# Design review of an antibody Fv against a bacterial DUF1844 domain-containing protein

Target sequence: MSDKQPQMDLFQGLIVSLAAGVMQHLGKTLNPVTNKVEKNLPAAQATIDMLDMLAEKTKGNLSASEEKLLKGVLAELKLNYVETLNEKGASDDEPEAPKADASTESAD

Starting Fv: VH: QVQLQQSGPRLVRPSQTLSLTCAISGDSIDRFFIAWSWIRQSPSRGLEWLGRTYGFYSGSNDYAVSVKSRITVNPDTSRNQFTLQLNSVTPEDTALYYCARGLSNLVLLGLAYWGQGTLVTVSS VL: QSALTQPASVSGSPGQSITISCTGTSSDVVVIEYVSWYQQHPDKAPKVLLYDVSKRPSGVSSRFSGSKSGNTASLTISGLQAEDQADYHCSSIASGNIRVFGGGTKLTVL

In silico complex, binder last:
Amino acid sequence: MSDKQPQMDLFQGLIVSLAAGVMQHLGKTLNPVTNKVEKNLPAAQATIDMLDMLAEKTKGNLSASEEKLLKGVLAELKLNYVETLNEKGASDDEPEAPKADASTESAD
Amino acid sequence: QVQLQQSGPRLVRPSQTLSLTCAISGDSIDRFFIAWSWIRQSPSRGLEWLGRTYGFYSGSNDYAVSVKSRITVNPDTSRNQFTLQLNSVTPEDTALYYCARGLSNLVLLGLAYWGQGTLVTVSS
Amino acid sequence: QSALTQPASVSGSPGQSITISCTGTSSDVVVIEYVSWYQQHPDKAPKVLLYDVSKRPSGVSSRFSGSKSGNTASLTISGLQAEDQADYHCSSIASGNIRVFGGGTKLTVL
């Protein structure tokens, strides 16, 4: 397999970079400049909207692996967005420690 | 139930590479946004976090400053496991090594699932 | 390590309450609200007791509670029991999204 796939590497890199930004705006990682948790739900939503736009603009033009990546990332980001909106139960989504069922919590 | 099973040699010579494996059952290494970590423990230094990988994207690995020049953590999705490689070891790398998974997709929360530990001795 | 400071040891009698502190510098533990606590018995892996300072995973006894004030997080064990004799570690996230641990506290039940 000697073929070069720079578009796939760049596409993956773009999607992962945008997803990392959303996770930061949801308070799931530190802001790398301030070293603080800084939630910004409007920015998270705007970036998810950009990913949705990318899904539409690229329809029919993605490899199977690219499509799987984008769909999977979008689904997970939207789930995390809803979790963050539901502030009452921030800890509700945590699994028992340690436990067998990891599908929703972590397990998640 | 998530379980982490460690394997690897227990004696390593100075200047060689320490290599350990953490096999995962009850979960998938490539689950989006889950981090998989290595930690070590010694009498003189206590618990020391070494680094993490993300199975879905290893390009985002983070490593502790103290080992960053010598460490690699690699996911292996085909075997549902991840490995630690620590190069150029010295007796100061003698420790009990653990692998661990975070509590959830919040990497900040802590380490809920731990492997059983592997005591690695670095000596001639 | 140096980023989080714990007392080396604490002791208490059965039925009493004890508190273990975990103090960071402002630059290293700016995210003190994400302190997690681990119990470690001899020859066993650490077991998470608390996360987010005070939240307990399911299955962890309500005798374990946590709090924070300023740059110090605290673990309180009420109704001390013999099996609580163990090492206790705190941990949090520091600059660069790296994880750090405190030096550990040996709890002796008298």
């Amino acid at each position: 397999m000697s073929d070069k796939q720079p578009q796939m590497d760049l596409f993956q890199g773009l999607i992962v970079s945008l997803a990392a930004g959303v996770m930061q705006h949801l308070g799931k990682t530190l802001n790398p400049v301030t070293n603080k948790v800084e939630k910004n739900l409007p920015a998270a939503q705007a970036t998810i909207d950009m990913l949705d736009m990318l899904a539409e603009k690229t329809k029919g033009n993605l490899s199977a692996s690219e499509e799987k990546l984008l769909k999977g990332v979008l689904a997970e980001l939207k789930l995390n967005y809803v979790e963050t909106l539901n502030e009452k139960g921030a800890s509700d989504d945590e699994p028992e420690a340690p436990k067998a069922d990891a599908s929703t919590e972590s397990a998640d | 139930q998530v379980q982490l099973q460690q394997s690897g040699p227990r004696l390593v010579r100075p200047s060689q590479t320490l290599s350990l494996t953490c096999a995962i059952s009850g979960d998938s290494i490539d689950r989006f946004f889950i981090a998989w970590s290595w930690i070590r423990q010694s009498p003189s230094r206590g618990l020391e976090w070494l680094g993490r990988t993300y199975g879905f994207y290893s390009g985002s690995n983070d490593y502790a400053v103290s080992v960053k020049s010598r460490i690699t953590v690699n996911p292996d999705t085909s075997r549902n496991q991840f490995t630690l490689q620590l190069n150029s070891v010295t007796p100061e790398d003698t420790a009990l090594y653990y692998c661990a998974r975070g509590l959830s997709n919040l990497v900040l929360l802590g380490l809920a699932y731990w492997g059983q530990g592997t005591l690695v001795t670095v000596s001639s | 390590q140096s980023a989080l400071t714990q007392p080396a040891s604490v002791s208490g009698s059965p039925g009493q309450s004890i508190t273990i502190s975990c103090t960071g510098t402002s630059s290293d533990v700016v995210v003190i609200e994400y302190v997690s606590w681990y119990q470690q018995h001899p020859d066993k892996a650490p077991k998470v007791l608390l996360y987010d300072v005070s939240k307990r995973p399911s299955g962890v006894s309500s005798r374990f509670s946590g709090s924070k004030s300023g740059n110090t997080a605290s673990l309180t064990i009420s109704g001390l029991q013999a099996e609580d004799q163990a090492d206790y570690h705190c941990s949090s996230i520091a600059s660069g999204n790296i994880r750090v641990f405190g030096g550990g506290t040996k709890l002796t039940v008298l």

The site on the DUF1844 domain-containing protein comprised two helical stretches, Gln12 to Met23 and Lys68 to Asn80, a loop from Gly27 to Val37, and part of the C-terminal tail. All structures and binding changes described here were predicted computationally, not observed. Numbering is sequential along each chain.

Trial 1. With tryptophan in place of heavy-chain Ser60, predicted recognition of the target was better. The starting Fv could not be placed reliably on the target, whereas the new CDR-H2 tryptophan rested against target Val16 and Ala20. Its broad ring probably supplied an anchor on this nonpolar helix surface. This variant became the working design.

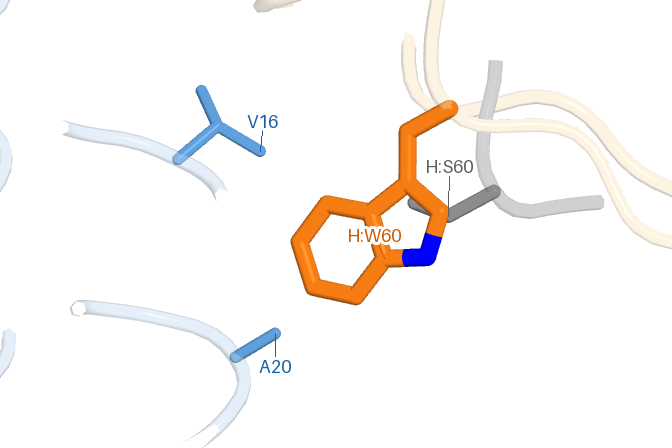
Tryptophan (orange) in place of heavy-chain Ser60 (gray), with target Val16 and Ala20 (blue). The close-ups each come from a single predicted structure, whose polar contacts are dashed; the description keeps to bonds found in a majority of the models.

Trial 2. Glycine in place of heavy-chain Ser104 was favorable for predicted binding. Neither residue made a steady target contact from this CDR-H3 position, but the Fv shifted, and heavy-chain Phe32, Phe56 and Leu103 gained contacts with target Leu69, Val73 and Pro95, respectively. Glycine's backbone freedom may have let the loop settle differently. The replacement was kept.

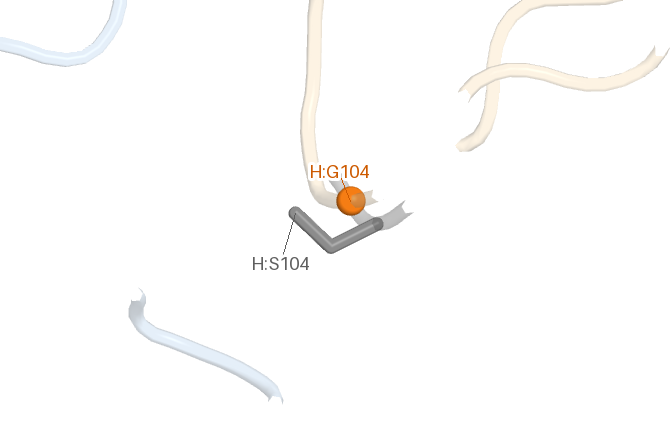
Glycine in place of heavy-chain Ser104, with the earlier binder overlaid on the new pose and no target residue close enough to draw.

Trial 3. With isoleucine in place of heavy-chain Leu103, modelled engagement with the target remained steady. The CDR-H3 leucine had touched target Pro95, while isoleucine found no lasting partner, suggesting that this tail contact mattered little. The working design kept leucine.

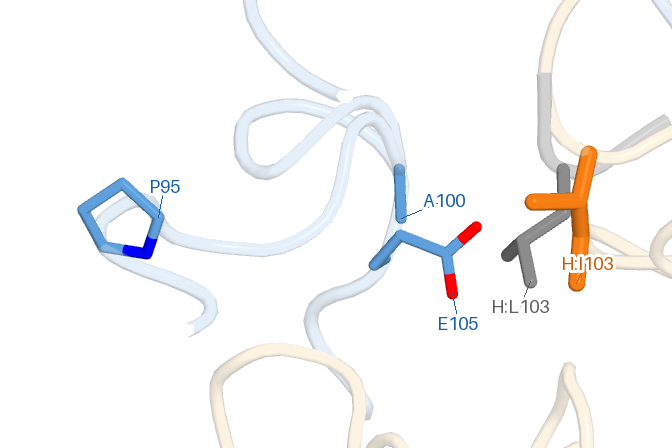
Isoleucine in place of heavy-chain Leu103, with target Pro95, Ala100 and Glu105.

Trial 4. Phenylalanine in place of heavy-chain Asn105 rendered the Fv far less potent in predicted binding. The CDR-H3 asparagine had lain against target Met23 and hydrogen-bonded to Asn80. Phenylalanine touched both, plus target Glu76, but could not form that bond, and heavy-chain Leu103 left target Pro95 as the pose moved. A small polar side chain apparently suited this spot better than a bulky ring, and asparagine stayed.

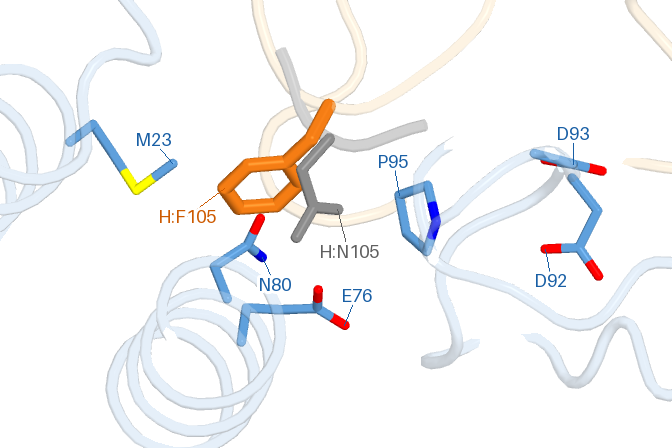
Phenylalanine in place of heavy-chain Asn105, with target residues including Met23, Glu76 and Asn80.

Trial 5. Next came proline in place of heavy-chain Leu108, which greatly worsened computed binding. Leucine had reached from CDR-H3 to target Lys28, Thr29 and Val37; proline reached only Lys28. Heavy-chain Phe56 also lost target Leu69 and Val73, and heavy-chain Leu106 lost target Lys28. A new hydrogen bond from light-chain Tyr34 to the target Gly27 backbone did not compensate. Proline probably both removed nonpolar surface and constrained the loop, and it was not kept.

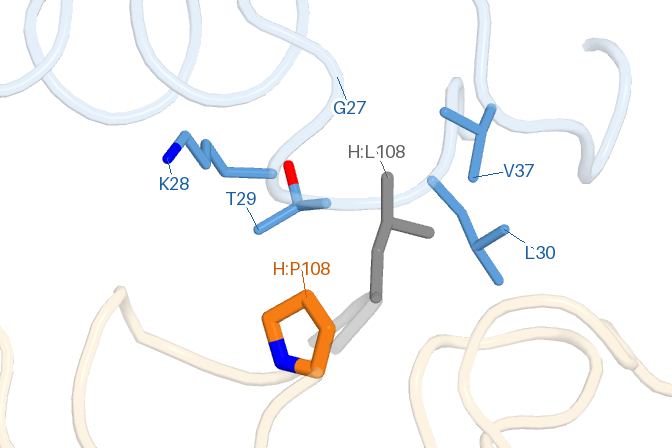
Proline in place of heavy-chain Leu108, with target Gly27 to Leu30 and Val37.

Trial 6. With leucine in place of heavy-chain Phe33, predicted recognition was far poorer. The CDR-H1 ring had bridged both target helices, touching Ala19 and Met23 on one and Val73, Glu76 and Leu77 on the other. The variant had no dependable pose, so its contacts could not be read, but leucine may have been too small to span this surface. Phenylalanine stayed.

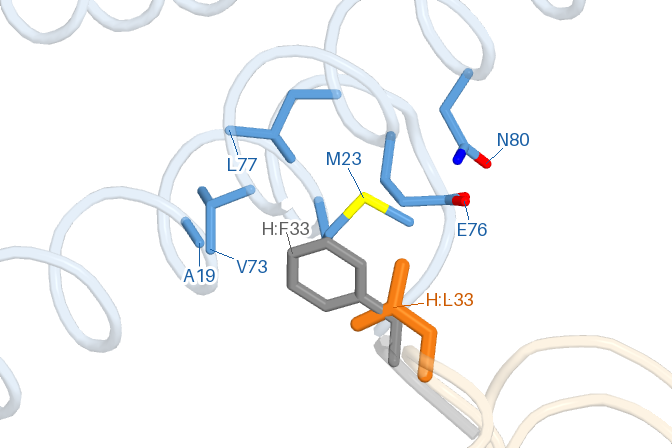
Leucine in place of heavy-chain Phe33, with target Ala19, Met23, Val73, Glu76, Leu77 and Asn80.

Trial 7. Serine in place of heavy-chain Leu106 was favorable for modelled binding. The CDR-H3 leucine had leaned on target Met23, Lys28 and Thr29. Serine kept only Lys28 but hydrogen-bonded to its backbone, as the backbone of heavy-chain Val107 now did too. Heavy-chain Leu108 gained target Leu30 and light-chain Ser95 gained target Asn35, while heavy-chain Phe32 and Leu103 released target Leu69 and Pro95, respectively. The smaller, polar residue plausibly let CDR-H3 pair more closely with the target loop. It joined the working design.

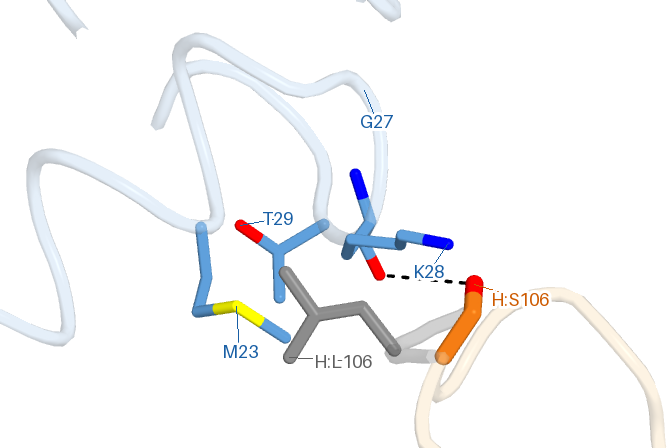
Serine in place of heavy-chain Leu106, with target Met23, Gly27, Lys28 and Thr29.

Trial 8. With histidine in place of light-chain Asp28, engagement was expected to remain about level. Neither side chain held on to the target from this CDR-L1 position, which probably explained the indifference. The working design was unchanged.

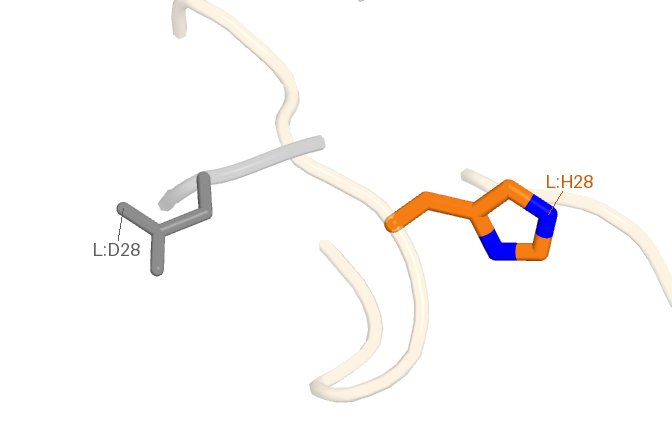
Histidine in place of light-chain Asp28, with the earlier binder overlaid on the new pose and no target residue within drawing range.

Trial 9. Tyrosine in place of heavy-chain Phe33 made the Fv a less potent binder in the prediction. Phenylalanine had contacted target Ala19, Met23, Glu76 and Leu77; tyrosine met only Met23 and Thr29. Heavy-chain Phe32 gained target Met23 and Leu77 but lost Gly72, and light-chain Ser95 lost target Asn35. The added hydroxyl may have fitted poorly in this largely nonpolar patch. Taken with the leucine result, this suggested a need for both the size and the nonpolarity of phenylalanine, which was retained.

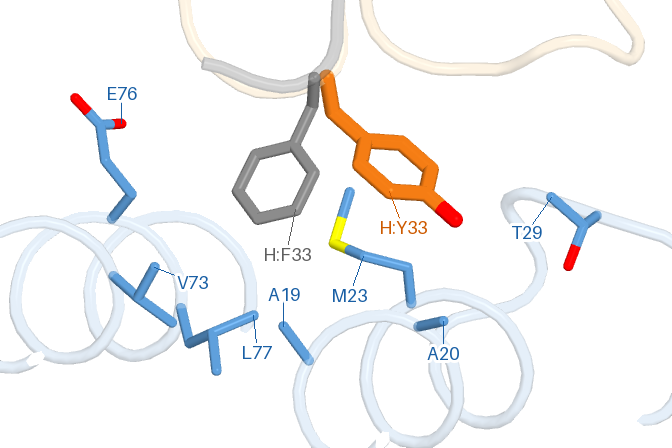
Tyrosine in place of heavy-chain Phe33, with target residues including Ala19, Met23, Thr29, Glu76 and Leu77.

Trial 10. Then came tyrosine in place of heavy-chain Ser58, which left predicted binding much as it was. The CDR-H2 serine had no stable target partner, while tyrosine reached target Pro6. This contact near the target's N-terminus seemed to add little, and the replacement was not carried forward.

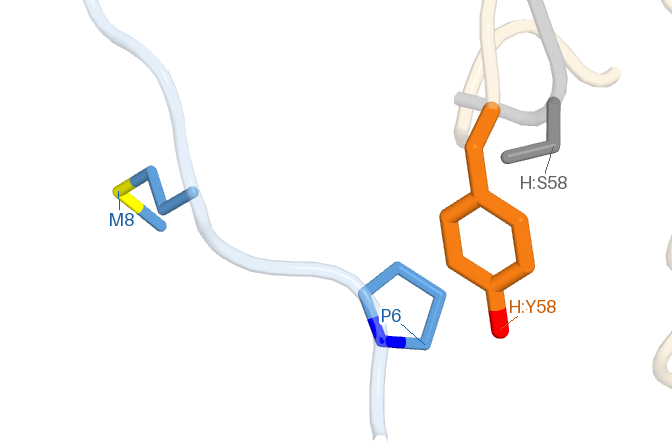
Tyrosine in place of heavy-chain Ser58, with target Pro6 and Met8.

Trial 11. With isoleucine in place of heavy-chain Phe32, computed recognition was intact. Both residues lay against target Gly72, Val73 and Glu76, so this CDR-H1 position apparently did not require an aromatic ring. The working design kept phenylalanine.

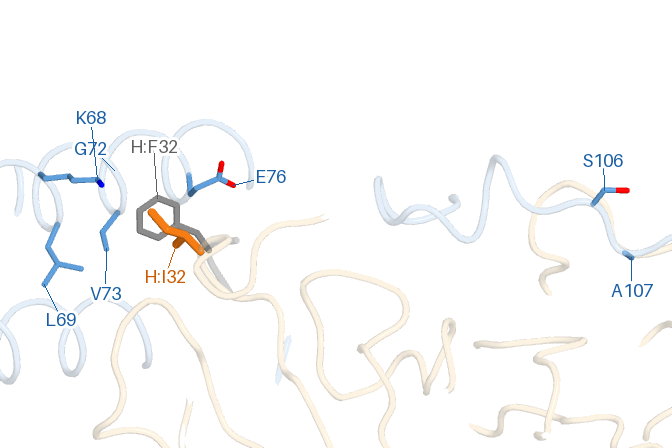
Isoleucine in place of heavy-chain Phe32, with target residues including Gly72, Val73 and Glu76.

Trial 12. Glutamate in place of heavy-chain Phe32 was unfavorable for predicted binding. It preserved the contacts with target Gly72 and Glu76 but lost Val73. Elsewhere, heavy-chain Trp60 gained target Ala19 and light-chain Ser95 lost target Asn35. Since isoleucine had been tolerated, the likely costs were reduced nonpolar contact and a negative charge beside target Glu76. The replacement was dropped.

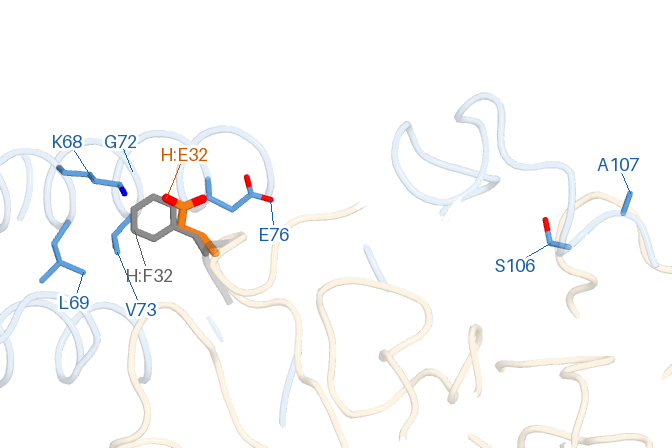
Glutamate in place of heavy-chain Phe32, with target residues including Gly72, Val73 and Glu76.

Trial 13. With lysine in place of light-chain Asp28, modelled engagement held steady. Like aspartate and histidine, lysine formed no persistent target contact, so even a charge reversal seemed unimportant here. Aspartate stayed.

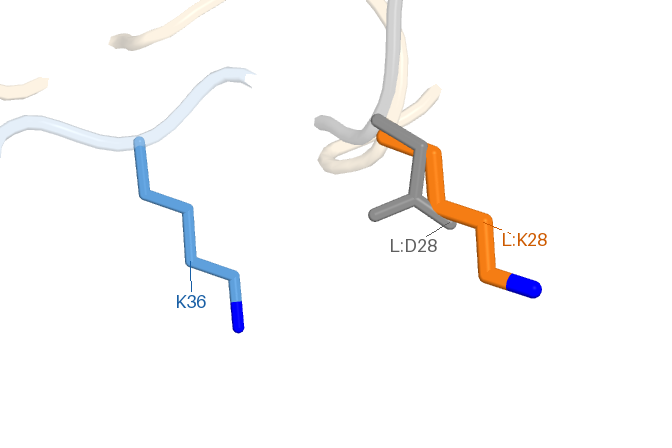
Lysine in place of light-chain Asp28, with target Lys36.

Trial 14. Leucine in place of light-chain Tyr51 left the Fv neither more nor less potent in predicted binding. The framework tyrosine had touched target Ala97, whereas leucine made no regular contact, again suggesting a dispensable contact with the tail. The working design kept tyrosine.

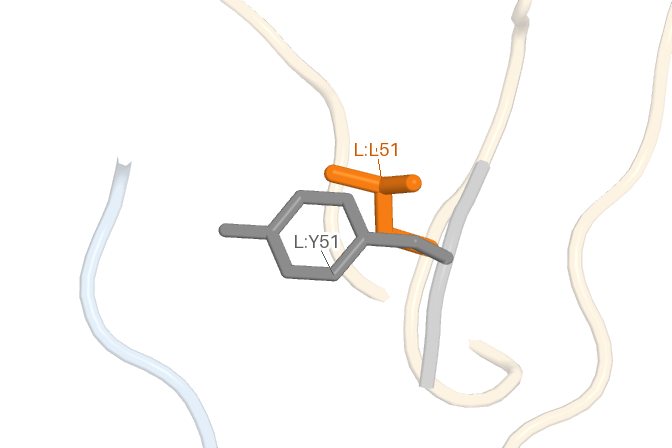
Leucine in place of light-chain Tyr51, with the earlier binder overlaid on the new pose and no target residue near enough to show.

The best design overall was that of trial 7, with tryptophan in place of Ser60, glycine in place of Ser104 and serine in place of Leu106, all in the heavy chain. Its predicted binding was far better than that of the starting Fv, and its interface was modelled with confidence.

Final Fv: VH: QVQLQQSGPRLVRPSQTLSLTCAISGDSIDRFFIAWSWIRQSPSRGLEWLGRTYGFYSGWNDYAVSVKSRITVNPDTSRNQFTLQLNSVTPEDTALYYCARGLGNSVLLGLAYWGQGTLVTVSS VL: QSALTQPASVSGSPGQSITISCTGTSSDVVVIEYVSWYQQHPDKAPKVLLYDVSKRPSGVSSRFSGSKSGNTASLTISGLQAEDQADYHCSSIASGNIRVFGGGTKLTVL

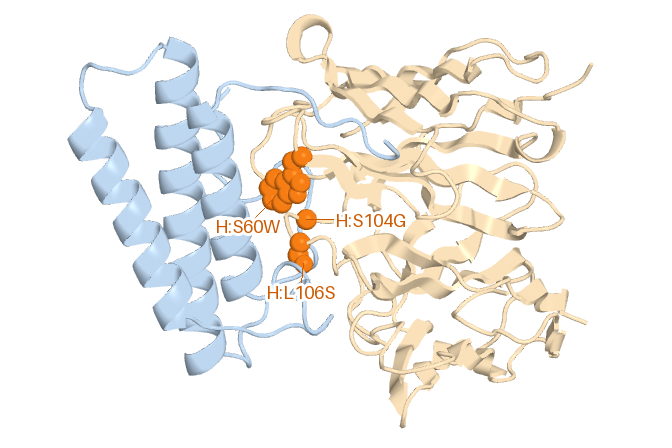
The final complex, with the target in pale blue, the binder in pale orange and the side chains that differ from the start as orange spheres.

On the target's helices, the predictions favored large nonpolar side chains: heavy-chain Trp60 over target Val16 and Ala20, heavy-chain Phe33 between target Met23 and Leu77, and phenylalanine or isoleucine at heavy-chain position 32 against target Val73. In CDR-H3 they favored flexible Gly104, small hydrogen-bonding Asn105 and Ser106 facing target Asn80 and the Lys28 backbone, and nonpolar Leu108 against target Leu30 and Val37. Heavy-chain Phe56 and Tyr57 also touched the helices, and CDR-L1 and CDR-L3 met the target loop, but those contacting residues were not varied.

Replacements at heavy-chain positions 58 and 103 and light-chain positions 28 and 51 made little predicted difference. On the heavy chain, the predictions favored avoiding leucine or tyrosine at 33, a negative charge at 32, a bulky ring at 105 and proline at 108.